Nanobody variants against a bacterial plasmid stabilization system protein

Target, the plasmid stabilization system protein: MKSIIIHEDAEAELWHAVDFYEDKVPGLGLDFEKSIRIALSSVQEAPKRWPKSKNGARRLLLDRFPFAIFYIEYTDFIWVIAFAHTSRKPFYWKKRIF

Starting binder, a 116-residue nanobody (VHH): EVQLVESGGGLVQAGGSLRLFCAASGFRIRFTTMAWLRQAPGKRREWVALISFLGSTNYADSVKDRFTISRDNAKNTVSLQMNSLKPEDTAIYFCARLSNPSPALWGQGTQVTVSS

Here is the predicted structure of the unmutated complex.
């Protein structure tokens, strides 16, 4: 299976979201992180399963949290470019790709 | 500012053990793929060990079954336990953050010297 590499700005989004949910309800931040880890394990198993946008990134929408994971599959790894709250503007992460 | 600081290097006899540490600041290693690399005098830098965001580990064939990478999320540190050390393990060891396809951030390194 391909290794997961997380863009530094996506990494920041992830831990900000974890902290936000944990501050709301003890344990909710851990539930969010678990949902992300399960989703990324599914991406590793089937990287082409989720739809690809015209910018080349695929989008996985979480079931229980208002977040989407944006990622690009390369030959040797999977690059996670955003953990995006669904209220954010579409493609706000586009400059991360270049 | 993002920084990586390696420590724990030193002189050890062949067959001995050493534990390296990498302290990260400016980001949480819990959400990051981390690696150890090494560079012997006059040689190219080579990868040694990797621990992924999901917790899986990978090792170079030359160190497999002798070295163990681990992380401590509470201390924000990555470790490399090195057992059964050989003279060819002599190198400067670098901790690296992997966040982009090509570039990696390295620390300044820690020297490991294995005497025969």
């Amino acid at each position: 299976m391909k290794s997961i590499i997380i863009h530094e700005d996506a990494e920041a989004e992830l831990w900000h979201a974890v902290d936000f949910y944990e501050d709301k309800v003890p344990g909710l931040g851990l539930d969010f992180e678990k949902s992300i880890r399960i989703a990324l394990s599914s991406v590793q198993e089937a990287p082409k399963r989720w739809p690809k946008s015209k910018n080349g990134a695929r989008r996985l929408l979480l079931d229980r949290f208002p977040f989407a994971i944006f990622y690009i599959e390369y030959t040797d790894f999977i690059w996670v470019i955003a953990f995006a709250h669904t209220s954010r503007k579409p493609f706000y992460w586009k400059k991360r790709i270049f | 500012e993002v920084q990586l600081v390696e420590s724990g290097g030193g002189l050890v006899q062949a067959g001995g053990s050493l534990r390296l540490f990498c302290a990260a600041s400016g980001f949480r290693i819990r959400f990051t793929t981390m690696a150890w690399l090494r560079q012997a005098p006059g040689k190219r830098r080579e990868w040694v060990a990797l621990i992924s965001f999901l917790g899986s580990t990978n090792y170079a064939d030359s160190v497999k079954d002798r070295f163990t990478i681990s992380r401590d999320n509470a201390k924000n540190t990555v470790s490399l336990q090195m057992n059964s050390l050989k003279p060819e393990d002599t190198a400067i060891y670098f901790c690296a953050r992997l966040s982009n396809p090509s570039p990696a951030l390295w620390g300044q390194g820690t020297q490991v010297t294995v005497s025969s």

Residues are numbered sequentially along each chain, without an antibody numbering scheme. The site on the target combined strand residues (Ile4, Ile5, Ile6, Trp79), helical residues (including Glu8, Glu11, Leu14, Trp15, Asp19, Glu33, Arg37, Leu40 and Gln44) and loop residues such as His7, Tyr74 and Phe77. All structures and binding effects described here were inferred by computation, not observed. Each variant was built on the best design so far, the incumbent, and compared with it.

The substitution p.Arg30Tyr left the binder's predicted hold on the target far looser. In CDR1, Arg30 had formed a salt bridge with target Glu33 and a backbone hydrogen bond to target Arg37. The variant could not be placed reliably, but tyrosine lacks the positive charge that the bridge required.

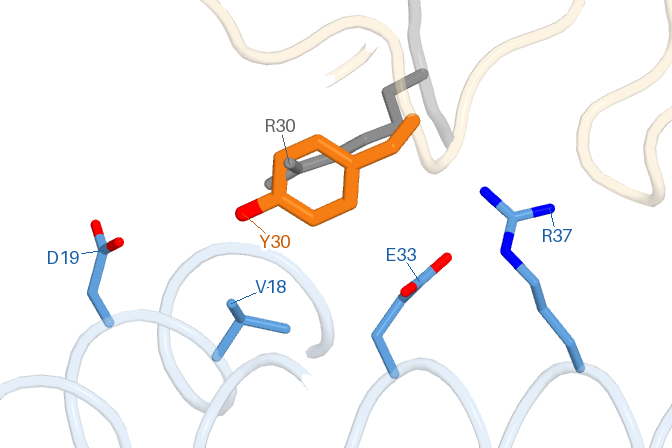
p.Arg30Tyr near target Glu33 and Arg37, with the old side chain gray, the new one orange and target residues blue. Only one of the repeated predictions is pictured each time, with dashes for its possible hydrogen bonds; the discussion ignores those that don't recur across predictions.

The p.Leu54Lys variant was predicted to bind much more weakly than the incumbent. Leu54, in CDR2, had rested against target Arg37, Leu40 and Gln44. No dependable binding mode emerged for lysine, whose charge would plausibly be unwelcome beside an arginine and a leucine.

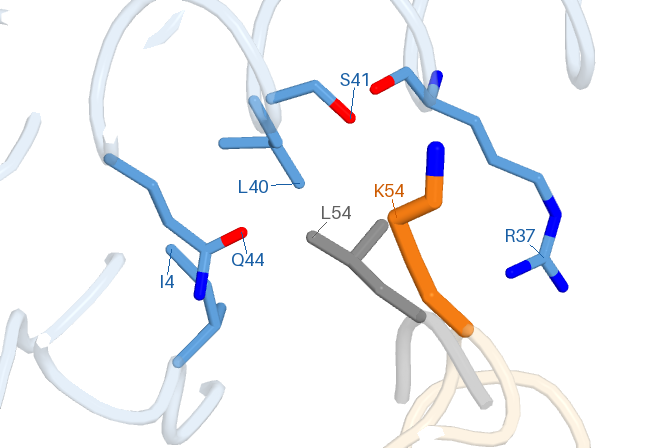
p.Leu54Lys laid onto the earlier design's pose, with target Arg37, Leu40 and Gln44.

According to the prediction, p.Phe31Leu + p.Thr33Ser made the binder far worse at holding the target. In CDR1, Phe31 had lain against target Leu14, Trp15, Val18 and Glu33, while Thr33 hydrogen-bonded to the backbone of target Ile4. Both replacements were smaller and may have left gaps, but the complex was too uncertain to show this, and neither could be blamed individually.

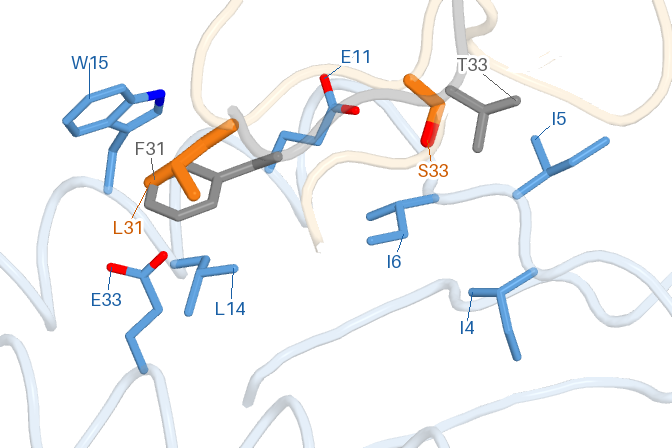
p.Phe31Leu + p.Thr33Ser with target Ile4, Leu14, Trp15 and Glu33.

Compared with the incumbent, p.Arg30Gln was predicted to reduce affinity. Glutamine is long and polar but cannot form arginine's salt bridge with target Glu33, and its placement was again uncertain. Together with the tyrosine result, this suggested that the charge mattered.

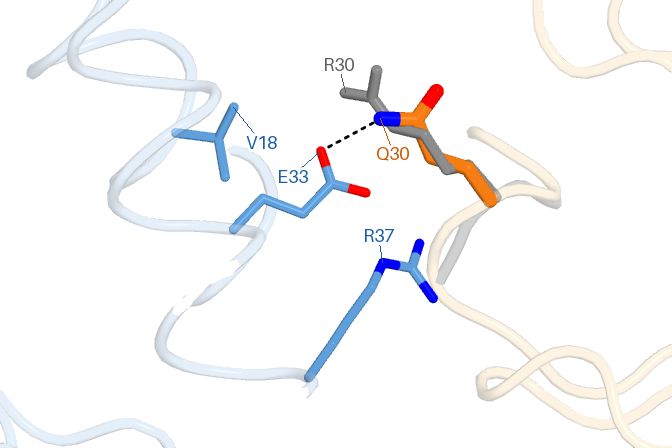
p.Arg30Gln with target Val18, Glu33 and Arg37.

The pair p.Phe53Ser + p.Arg97Tyr made the modelled interaction much weaker. Phe53 in CDR2 had contacted target Ile6, Leu14, Arg37 and Leu40, and Arg97 in CDR3 had formed a salt bridge with target Glu11. The variant, which had no trustworthy pose, gave up a hydrophobic side chain and a charge together, so either could have been responsible.

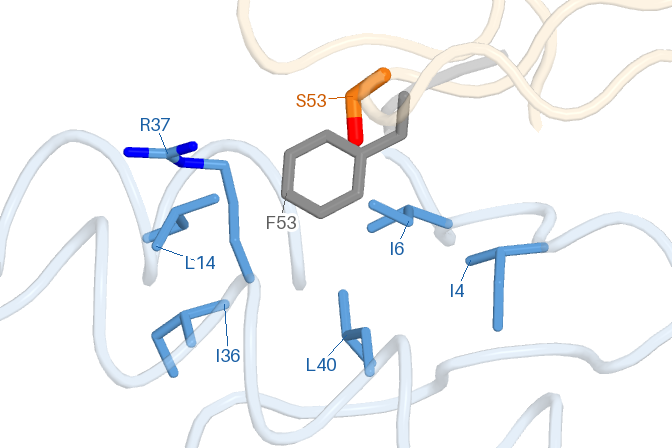
p.Phe53Ser with target Ile6, Leu14, Arg37 and Leu40.

On a quick computational reading, p.Thr32Tyr seemed to hurt binding badly. Thr32 in CDR1 had sat against target Glu11 and hydrogen-bonded to it. Tyrosine also has a hydroxyl, but at the end of a large ring that probably did not fit; no convincing complex was obtained.

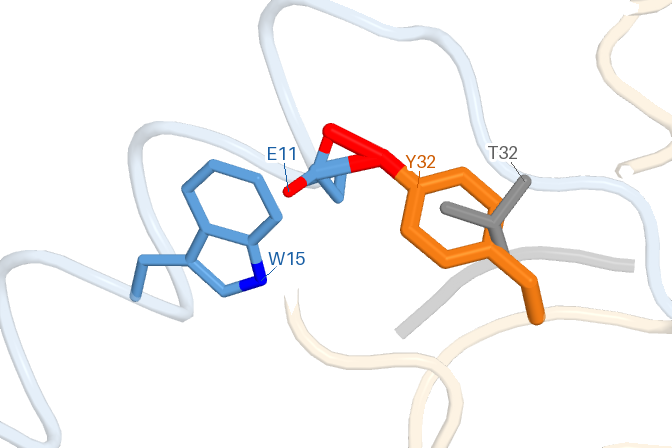
p.Thr32Tyr with target Glu11 and Trp15.

The substitution p.Phe53Val tightened the predicted hold, and this variant became the incumbent. Valine kept the contact with target Ile6 and the backbone hydrogen bond to Arg37, and met Ile4 in place of Leu14 and Leu40. Binder Leu54 gained contact with target Ser41, and binder Ser99 with target Glu8. A compact side chain that was still hydrophobic may have let the loops settle more closely.

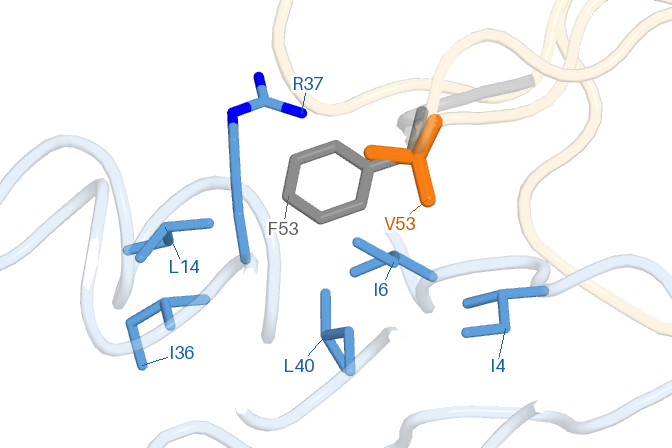
p.Phe53Val with target Ile4, Ile6, Leu14, Arg37 and Leu40.

The p.Arg28His variant was expected to bind more weakly than this new incumbent. Arg28 in CDR1 had leaned on target Trp15 and formed a salt bridge with Asp19. Histidine, shorter and mostly neutral, retained only the tryptophan contact. Binder Arg71 also came close to target Arg37, a potentially repulsive pairing.

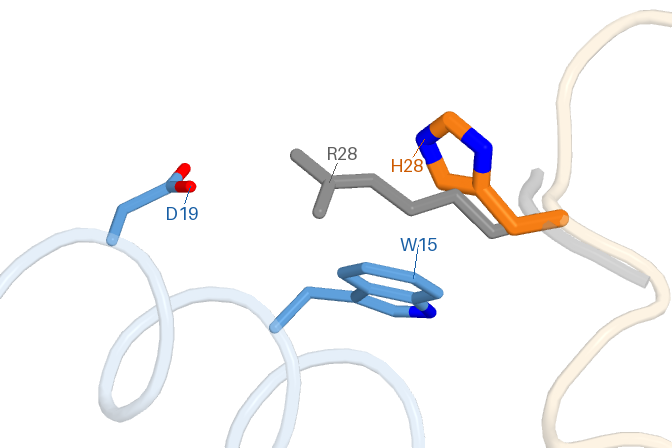
p.Arg28His with target Trp15 and Asp19.

In the prediction, p.Pro101Met made the binder much worse at holding the target. Pro101 in CDR3 had nestled against target Phe77 and Trp79. The variant's position was unresolved, but proline's rigid ring suits aromatic faces and restrains a loop, which flexible methionine probably could not reproduce.

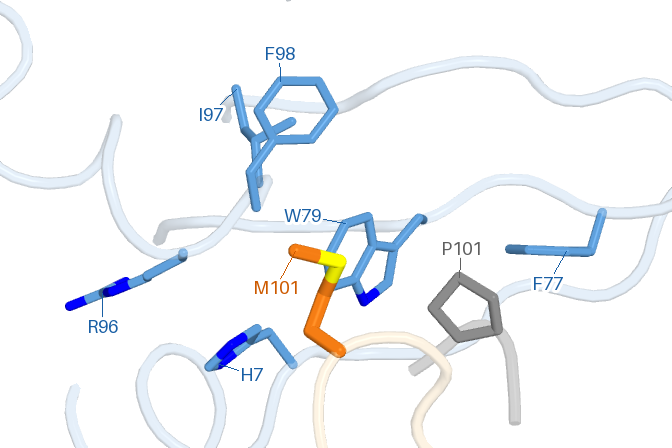
p.Pro101Met laid onto the earlier design's pose, with target His7, Phe77 and Trp79.

The substitution p.Phe31His was predicted to reduce affinity sharply. In the incumbent, Phe31 contacted target Leu14, Trp15 and Glu33. Histidine kept a ring but was smaller and more polar, and yielded no reliable complex. With the earlier leucine variant, this was consistent with a need for a large nonpolar ring.

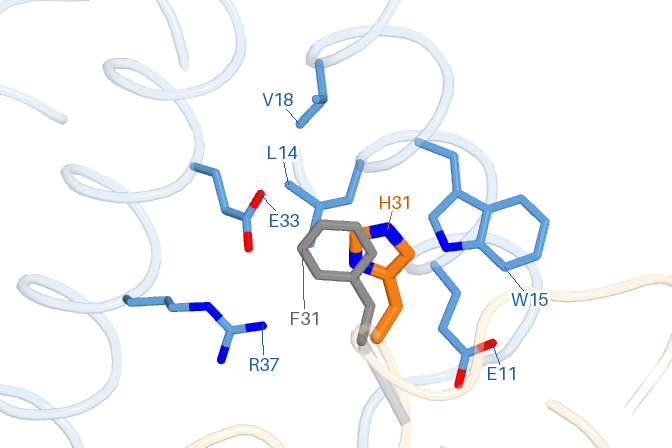
p.Phe31His laid onto the earlier design's pose, with target Leu14, Trp15 and Glu33.

Relative to the incumbent, p.Leu50Asn weakened the computed interaction. Leu50 in CDR2 had only grazed target Ser3, and asparagine made no lasting contact. Binder Asn100 gained a backbone hydrogen bond to target Trp79, but CDR3 lost the Arg97 bridge to target Glu11, the Leu98 contact with target Ile5 and the Ser99 contact with target Glu8. Leu50 may therefore have helped support that loop.

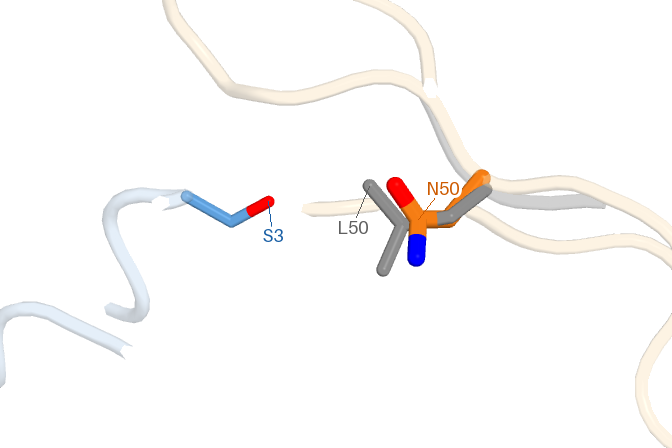
p.Leu50Asn with target Ser3.

The substitution p.Ser56Glu seemed to help predicted binding and was carried forward. Ser56 in CDR2 had hardly reached target Gln44, whereas the longer glutamate hydrogen-bonded to it. That bond apparently outweighed the loss of contact between binder Ser99 and target Glu8.

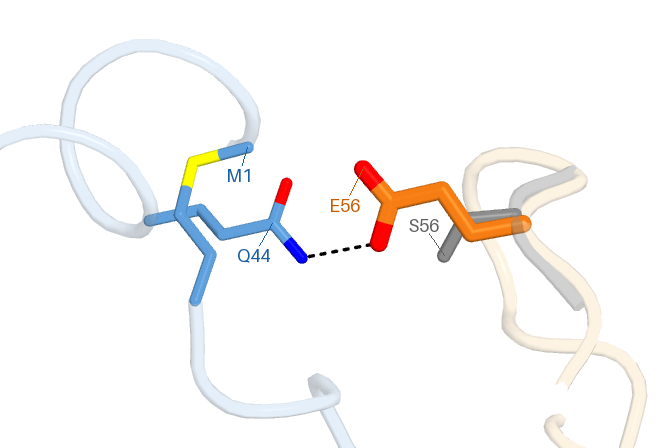
p.Ser56Glu with target Met1 and Gln44.

With p.Arg28Ile, the modelled hold became far looser. Like histidine, isoleucine kept the contact with target Trp15 but lost the bridge to Asp19. Although binder Leu54 gained contact with target Arg37, binder Arg30 lost target Trp15, and binder Phe31 lost target Ile6 and Ile36. This wider disturbance of CDR1 may explain the size of the drop.

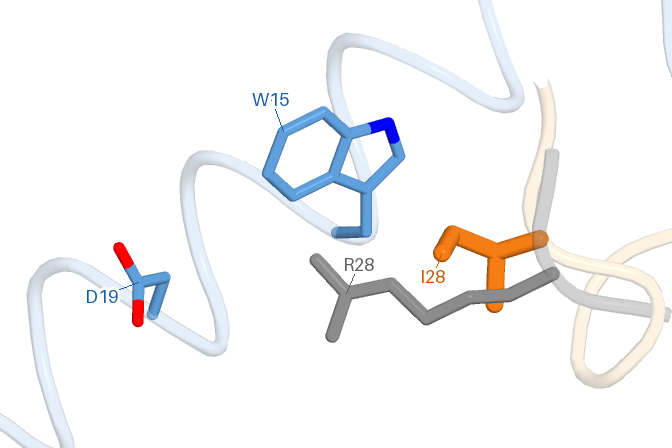
p.Arg28Ile with target Trp15 and Asp19.

The p.Asn100Met variant was predicted to bind much more weakly. Asn100 in CDR3 had contacted target Trp79; methionine also reached Ile5 and Phe77, and its backbone bonded to that of Glu8. Binder Pro101 shifted from target Phe77 to His7 and Glu8, and binder Ser102 hydrogen-bonded to that glutamate. However, binder Leu98 lost target Ile5, and binder Ser99 lost its backbone bond to target Trp79. The new contacts apparently came at the cost of a better loop arrangement.

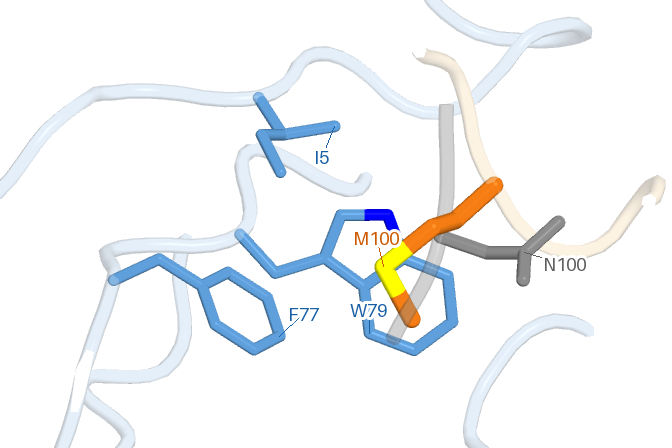
p.Asn100Met with target Ile5, Phe77 and Trp79.

According to the prediction, p.Pro103Arg made the binder better at holding the target, and it joined the incumbent. Pro103 in CDR3 had made no persistent target contact. Arginine formed a salt bridge with target Glu8, adding a complementary charge with no contacts lost elsewhere.

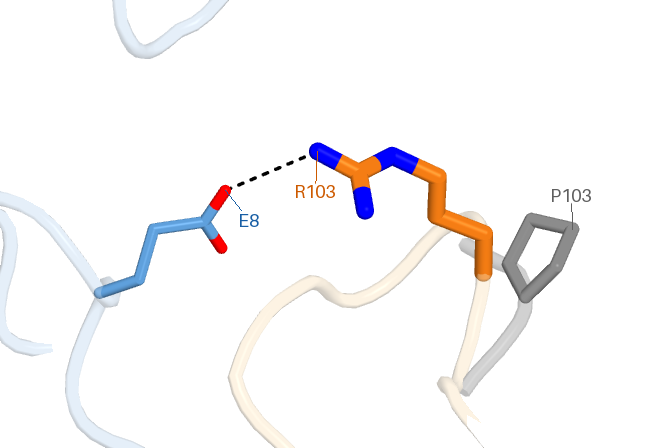
p.Pro103Arg with target Glu8.

Compared with the incumbent, p.Thr33Val + p.Glu56Ser was predicted to lower affinity. Valine, lacking threonine's hydroxyl, lost the bond to the backbone of target Ile4 and only brushed Ile4 and Ile5. Serine gave up the bond to target Gln44. Binder Arg30 and Val53 lost their backbone bonds to target Arg37, binder Phe31 traded target Ile6 for Leu40, and binder Pro101 gained target Phe98. Since the pair undid an earlier gain, the effect of valine alone remained unknown.

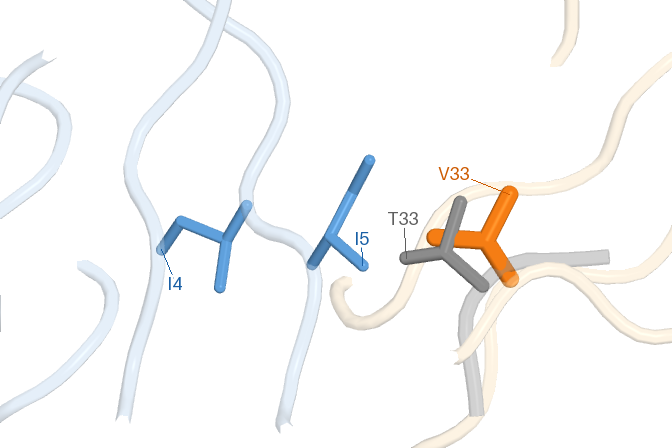
p.Thr33Val with target Ile4 and Ile5.

Together, p.Leu98Ile + p.Asn100Gly strengthened the modelled interaction, and both were kept. Isoleucine preserved leucine's contact with target Ile5, and glycine, like asparagine in the incumbent, only skimmed Ile5 and Trp79. Binder Arg103 gained contacts with target His7 and Trp79, while binder Arg30 and Val53 lost their backbone bonds to target Arg37. Glycine may have given CDR3 room that methionine had denied it, but neither substitution was tested alone.

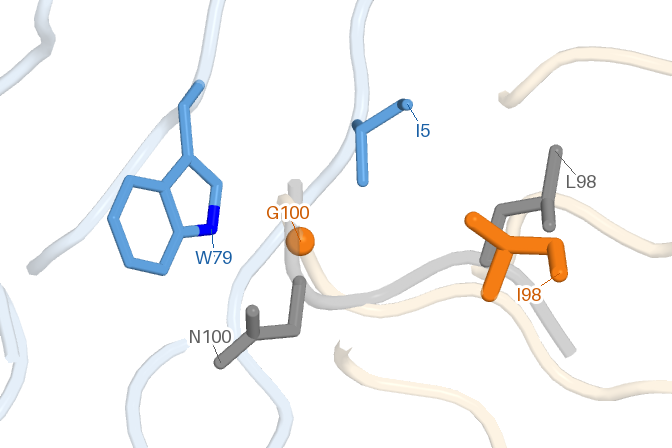
p.Leu98Ile + p.Asn100Gly with target Ile5 and Trp79.

The combination p.Arg28His + p.Ser99Tyr seemed to hurt predicted binding severely. Histidine again lost the bridge to target Asp19. Tyrosine kept serine's contacts with target His7 and Glu8 and its backbone bond to Trp79, but lost the hydrogen bond to Glu8. Binder Phe31 lost target Ile6 and binder Arg103 lost target His7, although binder Arg30, Val53 and Leu54 regained interactions with target Arg37. Histidine alone had cost less in an earlier incumbent, which hinted that tyrosine added to the loss.

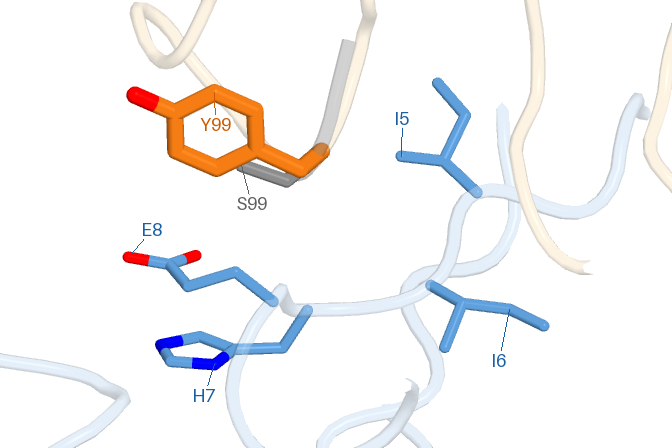
p.Ser99Tyr with target Ile5, Ile6, His7 and Glu8.

The substitution p.Leu54Ile left the predicted hold looser. Leucine had fitted against target Leu40 and Ser41, whereas isoleucine made only a glancing contact with Gln44. Given the earlier lysine result, the position appeared to need leucine's shape as well as its nonpolar character.

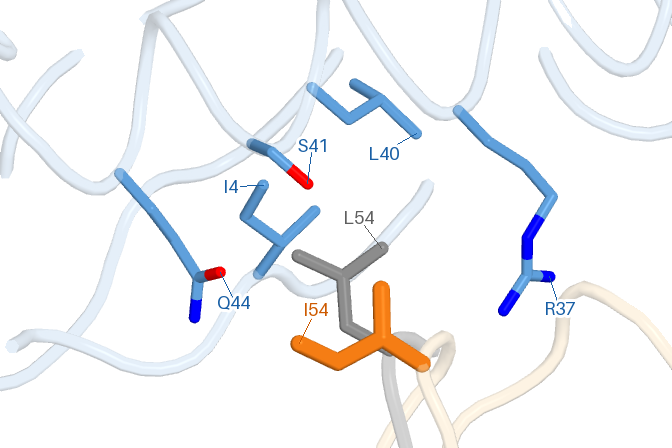
p.Leu54Ile with target Arg37, Leu40, Ser41 and Gln44.

The best design overall carried p.Phe53Val + p.Ser56Glu + p.Leu98Ile + p.Asn100Gly + p.Pro103Arg. It was predicted to bind far better than the starting nanobody, with a confidently modelled interface.

Its sequence was: EVQLVESGGGLVQAGGSLRLFCAASGFRIRFTTMAWLRQAPGKRREWVALISVLGETNYADSVKDRFTISRDNAKNTVSLQMNSLKPEDTAIYFCARISGPSRALWGQGTQVTVSS

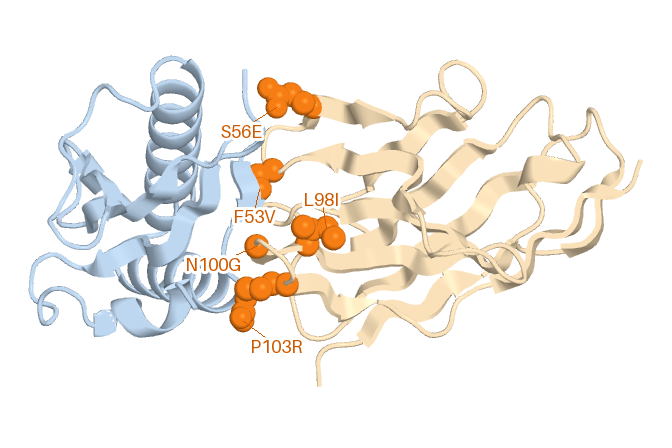
The whole final complex, with the target pale blue, the binder pale orange and side chains that differ from the start as orange spheres.

The predictions favored a binder that met the target's acidic residues with arginines: Arg28 for Asp19, Arg30 for Glu33, Arg97 for Glu11 and Arg103 for Glu8, although Arg97 was never changed alone. Nonpolar contact rested on binder Phe31 against the patch around target Leu14 and Trp15, a compact Val53 against Ile4 and Ile6, Leu54 against Leu40, Ile98 against Ile5, and Pro101 against Tyr74, Phe77 and Trp79. The favored design also kept small hydroxyl side chains at binder positions 32, 33 and 99, bonding to target Glu11, the Ile4 backbone and Glu8 respectively, and used Glu56 to reach target Gln44.

The predictions disfavored neutralizing the CDR1 arginines, putting polar residues at binder positions 31 or 50, replacing Pro101 with a flexible chain, and changing the charge or branching of Leu54. They also argued against bulk at positions 32 and 100, and possibly 99. Added contacts were favored when they complemented the target and left the rest of the interface largely in place.